# Side-chain changes in a minibinder against a gamma-class carbonic anhydrase

Target, a gamma-class carbonic anhydrase: MIRKNPSGDLPVIAESAYVDKTAIICGKVIIGENVFVGPYAVIRADEVNASGAMDPITIGANSNSQDGVVIHSKSGAAVTIGEFTSIAHRSIVHGPCTVGDRVFIGFNSVLFNCVVGDGSVVRHNSVVDGRDLPAAFYVPSTTRIGPNTDLSQFVPVSVSASEFSEDVARTNVDLVRGYKALQNEF

Starting binder, 69 residues: RRLRLMDSLKPKQRKVLESLMKSARGRKSDKAVEDAVADIQEQMSFDGVPASAFSPDDLEFLRRFIRSQ

Here is the predicted structure of the unmutated complex.
């Protein structure tokens, strides 16, 4: 379901993107080329300030928002997701949040009030809240990163973790092609 | 002494493990060392090396190596 927010903003979705029939895309949302939006995803940009201003959710080309993902923005709290970035099953991305290019956000993870630098890998069931991560940063599974977390204690992302992230992004671009072909059959 | 697991690894797996070990060096507290060992093991799974492939002797070597420097 694709619909306006109360302010009348309508999502702008590239023709080449695939949005599952069960996903909800609401308001000031910009979805780039070849993006995959999976079943039961909710991407909603709808909370204005007193003067009617609203900040968007932007998803770059070749990225994916997998099943059950929730992405929310409001005034003063944009969400920007780069290219070739994967937001995996049941994750939450709440503005203000910038996720760079070629990032992998693992299952059931939460991003809020943060920047996740290009090429980072956030493993499953992790929380990044109030802390900016540099490029090529690795967050192990079940990790809480908050405002005062000492980032020097983390081992950087390996080549293999980066290759996994790139493979996930490529696989989801292939799924876009597959699902769009099924749409043409009916 | 050396990490005996290295002898059973493929060339790419060995190179990745060596890079992670080098990046982890200089940790002083027991918690920081244990966290780094866990991180290394978790990242090696992307190369098909399960955590169970690290013997107790391998883990002890890793702890000492990470604490060094």

The site comprises the target's loop residues Arg123, Tyr138, Pro140, Ser141 and Ser152 to Ser158, and the helix running through Val159 to Phe164. The binder meets it with its second helix (Lys12, Leu20, Ser23), a loop (Arg27) and its third helix (Asp39, Glu42, Gln43, Phe46, Asp47). All structures and outcomes here are computed, and none has been tested experimentally. Each mutant is made from the best design so far and compared with it; changes always refer to the binder.

## Val16→Leu + Arg27→Lys + Ser45→Asp

One would expect this mutant to bind far more weakly than the starting design. It has no reliable pose. Arg27 originally hydrogen-bonds to the target's backbone at Ser152, Gln153 and Phe154, a span that lysine's single amino group may not cover. Val16 only grazes the target's Ser158 and Ser160, and Ser45 its Arg123, but their replacements could also contribute.

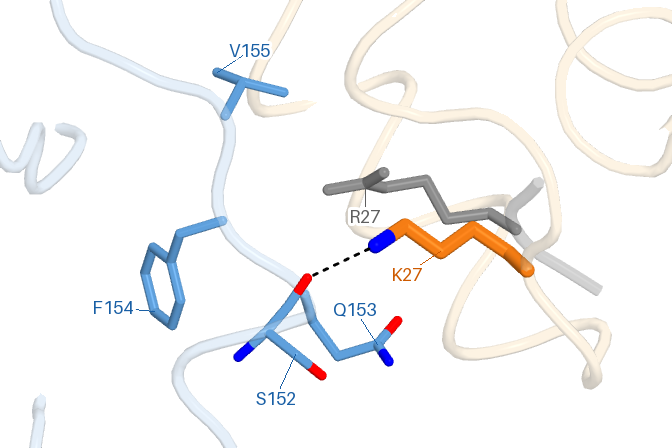
Arg27→Lys near the target's Ser152 to Val155, with the old side chain gray, the new one orange and target residues blue. Throughout, dashed lines are the polar contacts of just the one model drawn; a bond that most other predictions lack is treated as absent in the text.

## Glu42→Arg + Phe46→Leu

Our model estimates that these changes greatly diminish binding. Glu42 forms a salt bridge with the target's Arg123 and hydrogen-bonds to Tyr138 and Ser141, so arginine here would put like charges together. Phe46 lies against the target's Arg123, Tyr138, Ser160, Ala161 and Phe164, a surface that leucine probably covers less fully. Either could explain why no dependable complex emerges.

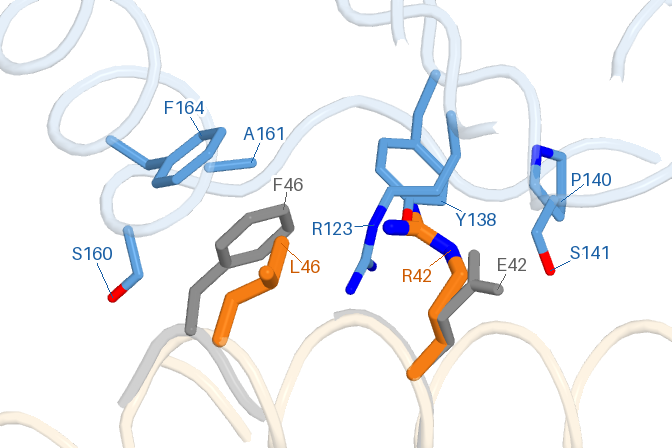
Glu42→Arg + Phe46→Leu, laid onto the earlier pose, near the target's Arg123, Tyr138 and Phe164.

## Ala36→Gly + Glu42→Ala

If the binder undergoes these changes, its complex is predicted to form much less readily. Its placement becomes uncertain. Alanine cannot supply Glu42's salt bridge or hydrogen bonds. Ala36 merely brushes the target's Val155, although glycine there may loosen the third helix.

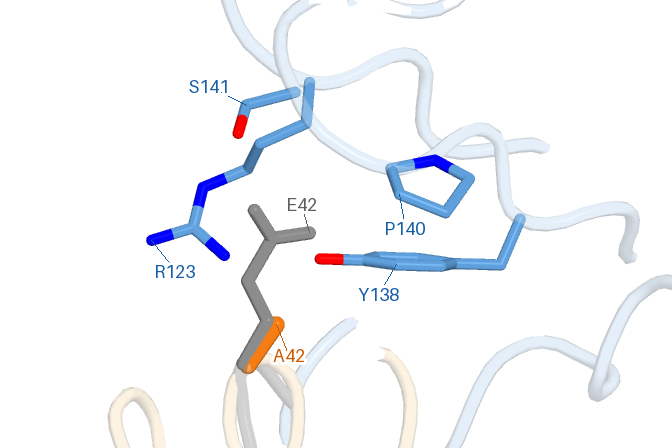
Glu42→Ala, laid onto the earlier pose, near the target's Arg123, Tyr138, Pro140 and Ser141.

## Val16→Leu + Gln43→Glu

Much weaker binding is expected of this mutant. No arrangement is predicted with confidence. Gln43 rests on the target's Tyr138 and hydrogen-bonds to Ser158 and the backbone of Pro156 and Ser158. Glutamate has a similar shape but cannot donate hydrogen bonds, which may matter beside backbone carbonyls. Leu16 could also crowd the interface.

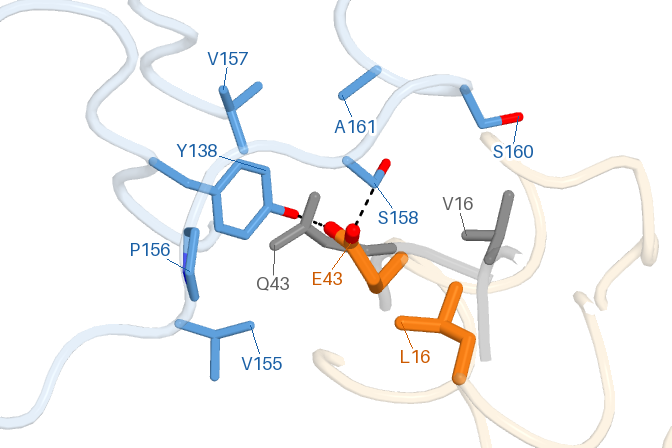
Val16→Leu + Gln43→Glu near the target's Tyr138, Pro156, Ser158 and Ser160.

## Val16→Phe + Glu42→Asp + Gln43→Glu

The model estimates a large loss of binding. It cannot dock the mutant convincingly. Aspartate keeps Glu42's charge but is one carbon shorter, perhaps too short to reach the target's Arg123, Tyr138 and Ser141 together. The lost amide at 43 and the bulky ring at 16 are equally possible causes.

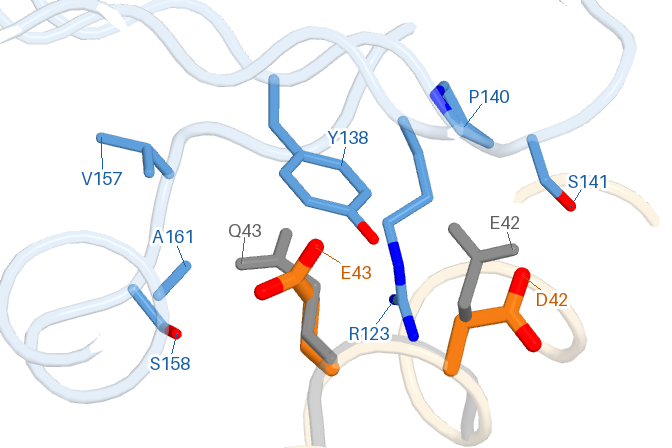
Glu42→Asp + Gln43→Glu, laid onto the earlier pose, near the target's Arg123, Tyr138, Ser141 and Ser158.

## Val16→Leu + Phe46→Asp

With these changes, the complex is predicted to form far less readily. The pose is unresolved. Aspartate replaces Phe46's broad ring with a small charged group, plausibly a poor partner for the target's Tyr138, Ala161 and Phe164. The share due to Leu16 is unknown.

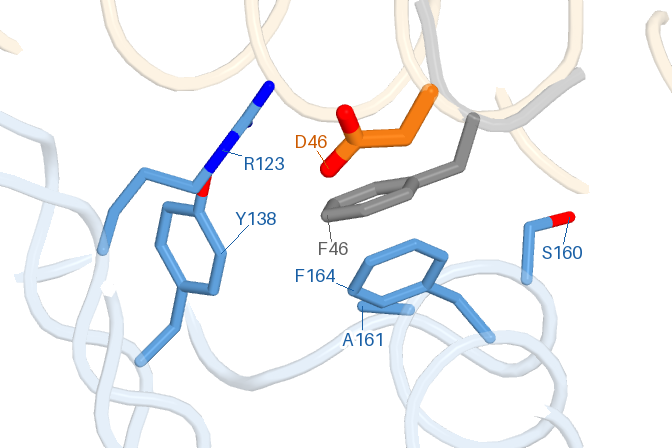
Phe46→Asp, laid onto the earlier pose, near the target's Arg123, Tyr138, Ala161 and Phe164.

## Ser23→Ala + Ser45→Thr

One would expect this mutant to bind more tightly. Ala23 keeps serine's contact with the target's Pro156, and its nonpolar, helix-favoring side chain may suit that spot. Thr45 hydrogen-bonds to the target's Arg123, which Ser45 only skimmed. The binder's Asp39 also gains packing against Tyr138 and a hydrogen bond to the Val155 backbone. Both changes are carried forward, with their separate effects unknown.

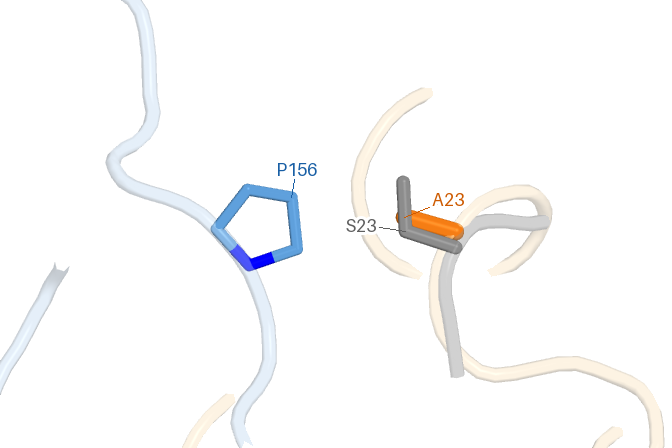
Ser23→Ala beside the target's Pro156.

## Val16→Ser + Arg27→Thr + Gln43→Tyr

Our model estimates that these changes sharply reduce binding. It finds no trustworthy pose. Threonine is probably too short to keep Arg27's hydrogen bond, now to the target's Gln153 backbone alone. Tyrosine is unlikely to reproduce Gln43's bonds to Pro156 and Ser158, and Ser16 removes nonpolar bulk from the second helix.

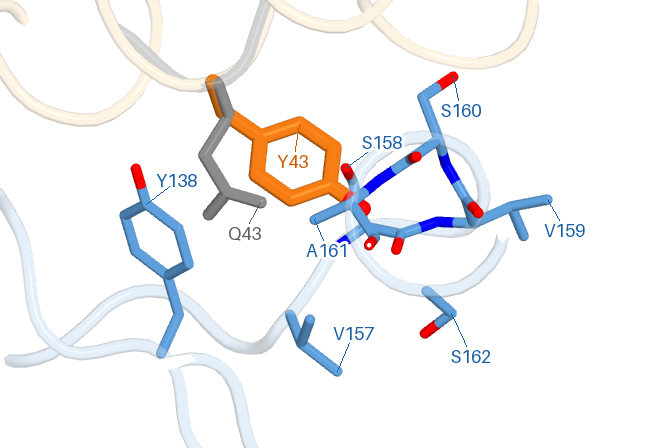
Gln43→Tyr, laid onto the earlier pose, near the target's Tyr138 and Val157 to Ser162.

## Lys12→Asn + Glu42→Gln + Phe46→Ile

If the binder takes these changes, its complex is expected to form much less readily. No clear binding mode remains. Neutral amides cannot preserve the salt bridges from Lys12 to the target's Glu163 and from Glu42 to its Arg123. Isoleucine stays hydrophobic but lacks Phe46's flat face. Any of these losses might be responsible.

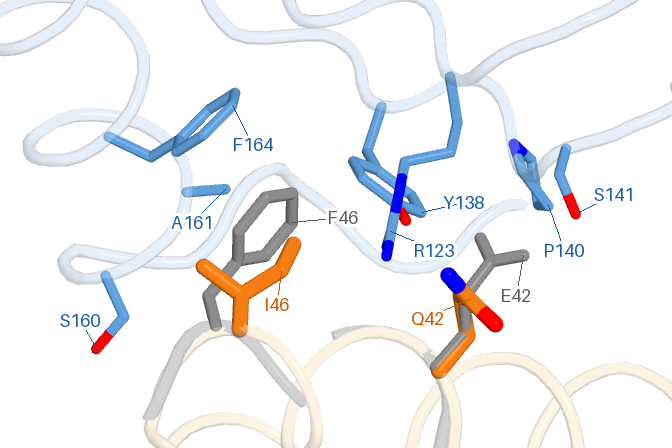
Glu42→Gln + Phe46→Ile, laid onto the earlier pose, near the target's Arg123, Tyr138 and Phe164.

## Lys15→Arg + Ala36→Leu + Asp39→Asn

This mutant is expected to bind more tightly than the best design so far. Leu36 reaches the target's Phe154, whereas alanine only brushed Val155. Asn39 keeps Tyr138 and gains Pro140, but gives up aspartate's packing and backbone hydrogen bond at Val155. Position 15 has no steady target contact before or after.

Elsewhere, the binder's Ala23 gains contact with Val155, Arg27 shifts its backbone bond from Gln153 to Ser152, and Thr45 and the Glu42 backbone lose their hydrogen bonds to Arg123. Better nonpolar packing may outweigh these losses, though no change is isolated. All three are kept.

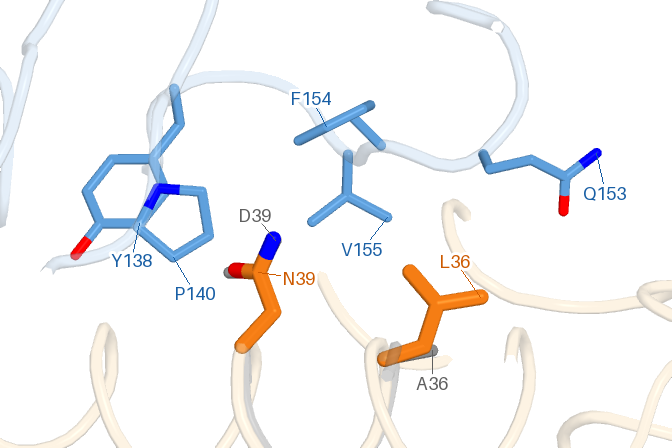
Ala36→Leu + Asp39→Asn near the target's Tyr138, Pro140, Phe154 and Val155.

## Val16→Phe + Thr45→Ala

The model estimates that this pair severely weakens binding. The binder has no well-defined placement. Val16 only grazes the target's Ser158 and Ser160, and Thr45 now only skims Arg123, so lost contacts explain little. Phenylalanine may crowd the site or disturb the binder's fold, but an effect of Ala45 cannot be excluded.

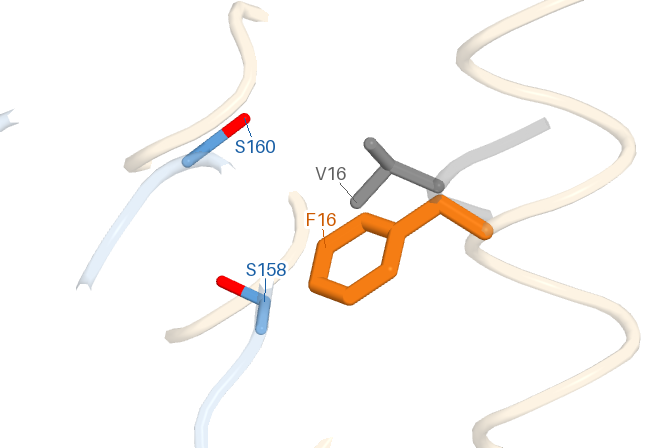
Val16→Phe near the target's Ser158 and Ser160.

## Glu42→Ser + Phe46→His

After these changes, the complex is predicted to form far less readily. Its geometry is uncertain. Serine lacks the charge and reach with which Glu42 engages the target's Arg123, Tyr138 and Ser141. Histidine retains a ring at 46, but a smaller, more polar one that may fit poorly against Ala161 and Phe164.

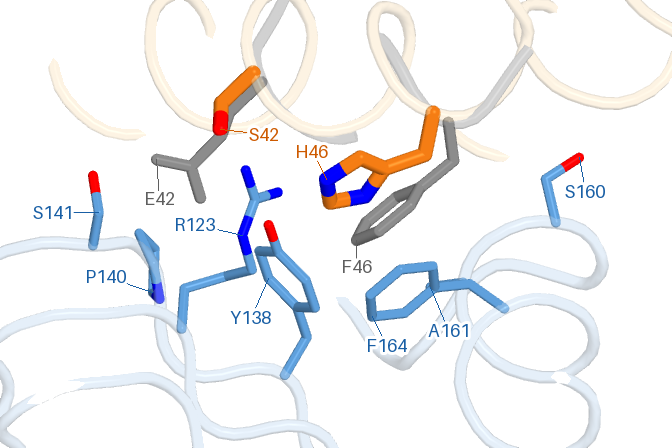
Glu42→Ser + Phe46→His, laid onto the earlier pose, near the target's Arg123, Tyr138, Ser141 and Phe164.

## Arg2→His + Gln69→Asn

One would expect this mutant to bind more tightly. Both positions lie in loops at the binder's ends, and neither touches the target consistently before or after, so the contacts do not explain the gain. Both changes are carried forward.

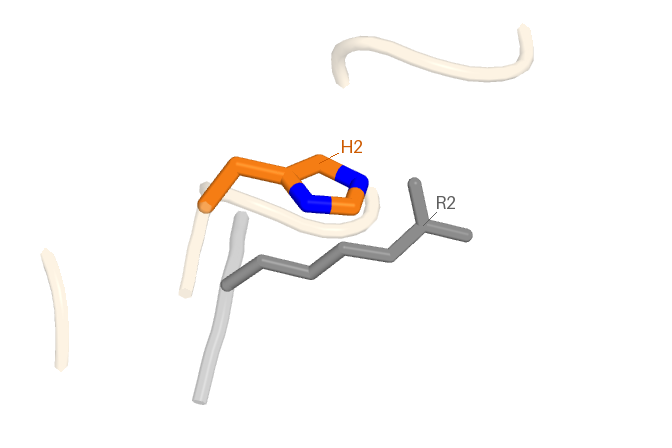
Arg2→His, with no target residue close enough to be drawn.

## Glu42→Gln + Gln43→Leu

Our model estimates a steep fall in binding. No credible pose results. Gln42 matches glutamate's length but lacks the charge for a salt bridge to the target's Arg123. Leu43 might still lie against Tyr138, yet cannot hydrogen-bond to Pro156 or Ser158.

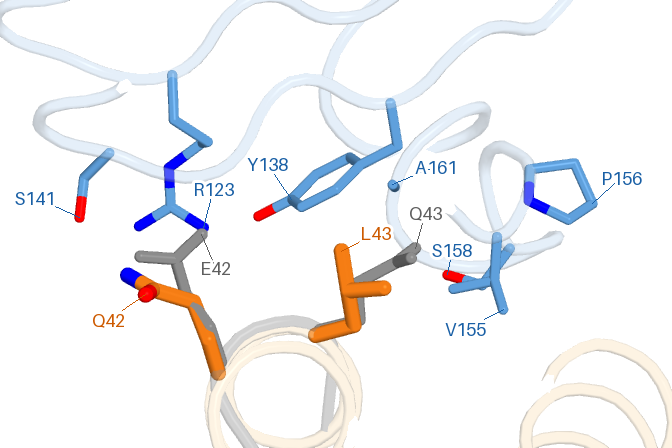
Glu42→Gln + Gln43→Leu, laid onto the earlier pose, near the target's Arg123, Tyr138, Pro156 and Ser158.

## Ala23→Arg + Arg27→Pro + Gln43→Glu

If the binder undergoes these changes, its complex is predicted to form much less readily. The model cannot settle on a pose. Arginine puts a long, charged side chain where Ala23 meets the target's Val155. Proline removes Arg27's bond to the Ser152 backbone and constrains the loop, while Glu43 again lacks a hydrogen-bond donor. Each may contribute.

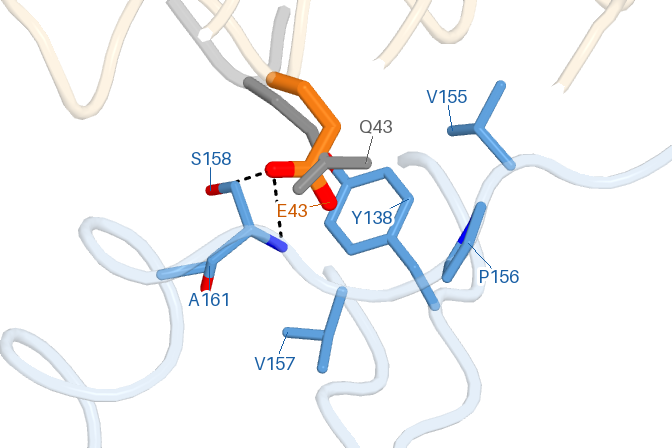
Gln43→Glu near the target's Tyr138, Pro156 and Ser158.

## The final design and what the target favors

The best design overall carries Arg2→His + Lys15→Arg + Ser23→Ala + Ala36→Leu + Asp39→Asn + Ser45→Thr + Gln69→Asn. It has a confidently modelled interface and is predicted to bind far better than the start.

Final binder: RHLRLMDSLKPKQRRVLESLMKAARGRKSDKAVEDLVANIQEQMTFDGVPASAFSPDDLEFLRRFIRSN

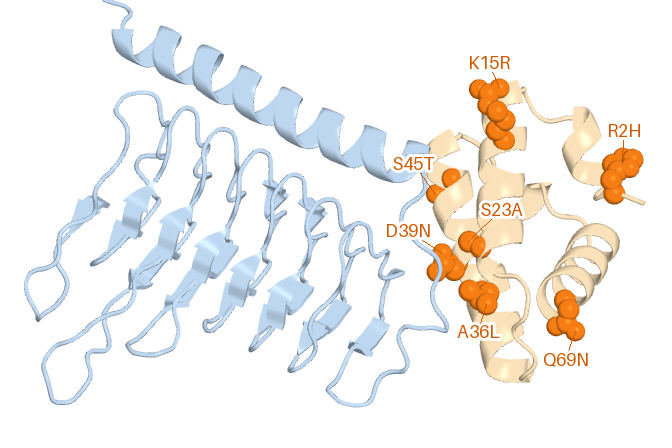
The final complex, with the target pale blue, the binder pale orange and side chains that differ from the start as orange spheres.

The predictions favor an interface centered on the binder's third helix. They favor a long acidic side chain at 42 for the target's Arg123, Tyr138 and Ser141; glutamine's amide at 43 for Pro156 and Ser158; and a phenyl ring at 46 for the surface around Tyr138, Ala161 and Phe164. Around these, the binder's Lys12 pairs with Glu163, Arg27 reaches the Ser152 backbone, Asp47 hydrogen-bonds to Ser160, and Leu20 rests on Ser158.

Predicted gains accompany modest changes around this center: alanine at 23 and leucine at 36 against the target's Phe154–Val155 stretch, neutral asparagine at 39 against Tyr138 and Pro140, and threonine at 45. The predictions disfavor shortening, neutralizing or reversing the charge of Glu42, and replacing Gln43, Phe46, Arg27 or even the lightly contacting Val16. Every mutant altered at one of these positions is predicted to bind far more weakly, although each carries other changes, so individual roles remain inferences.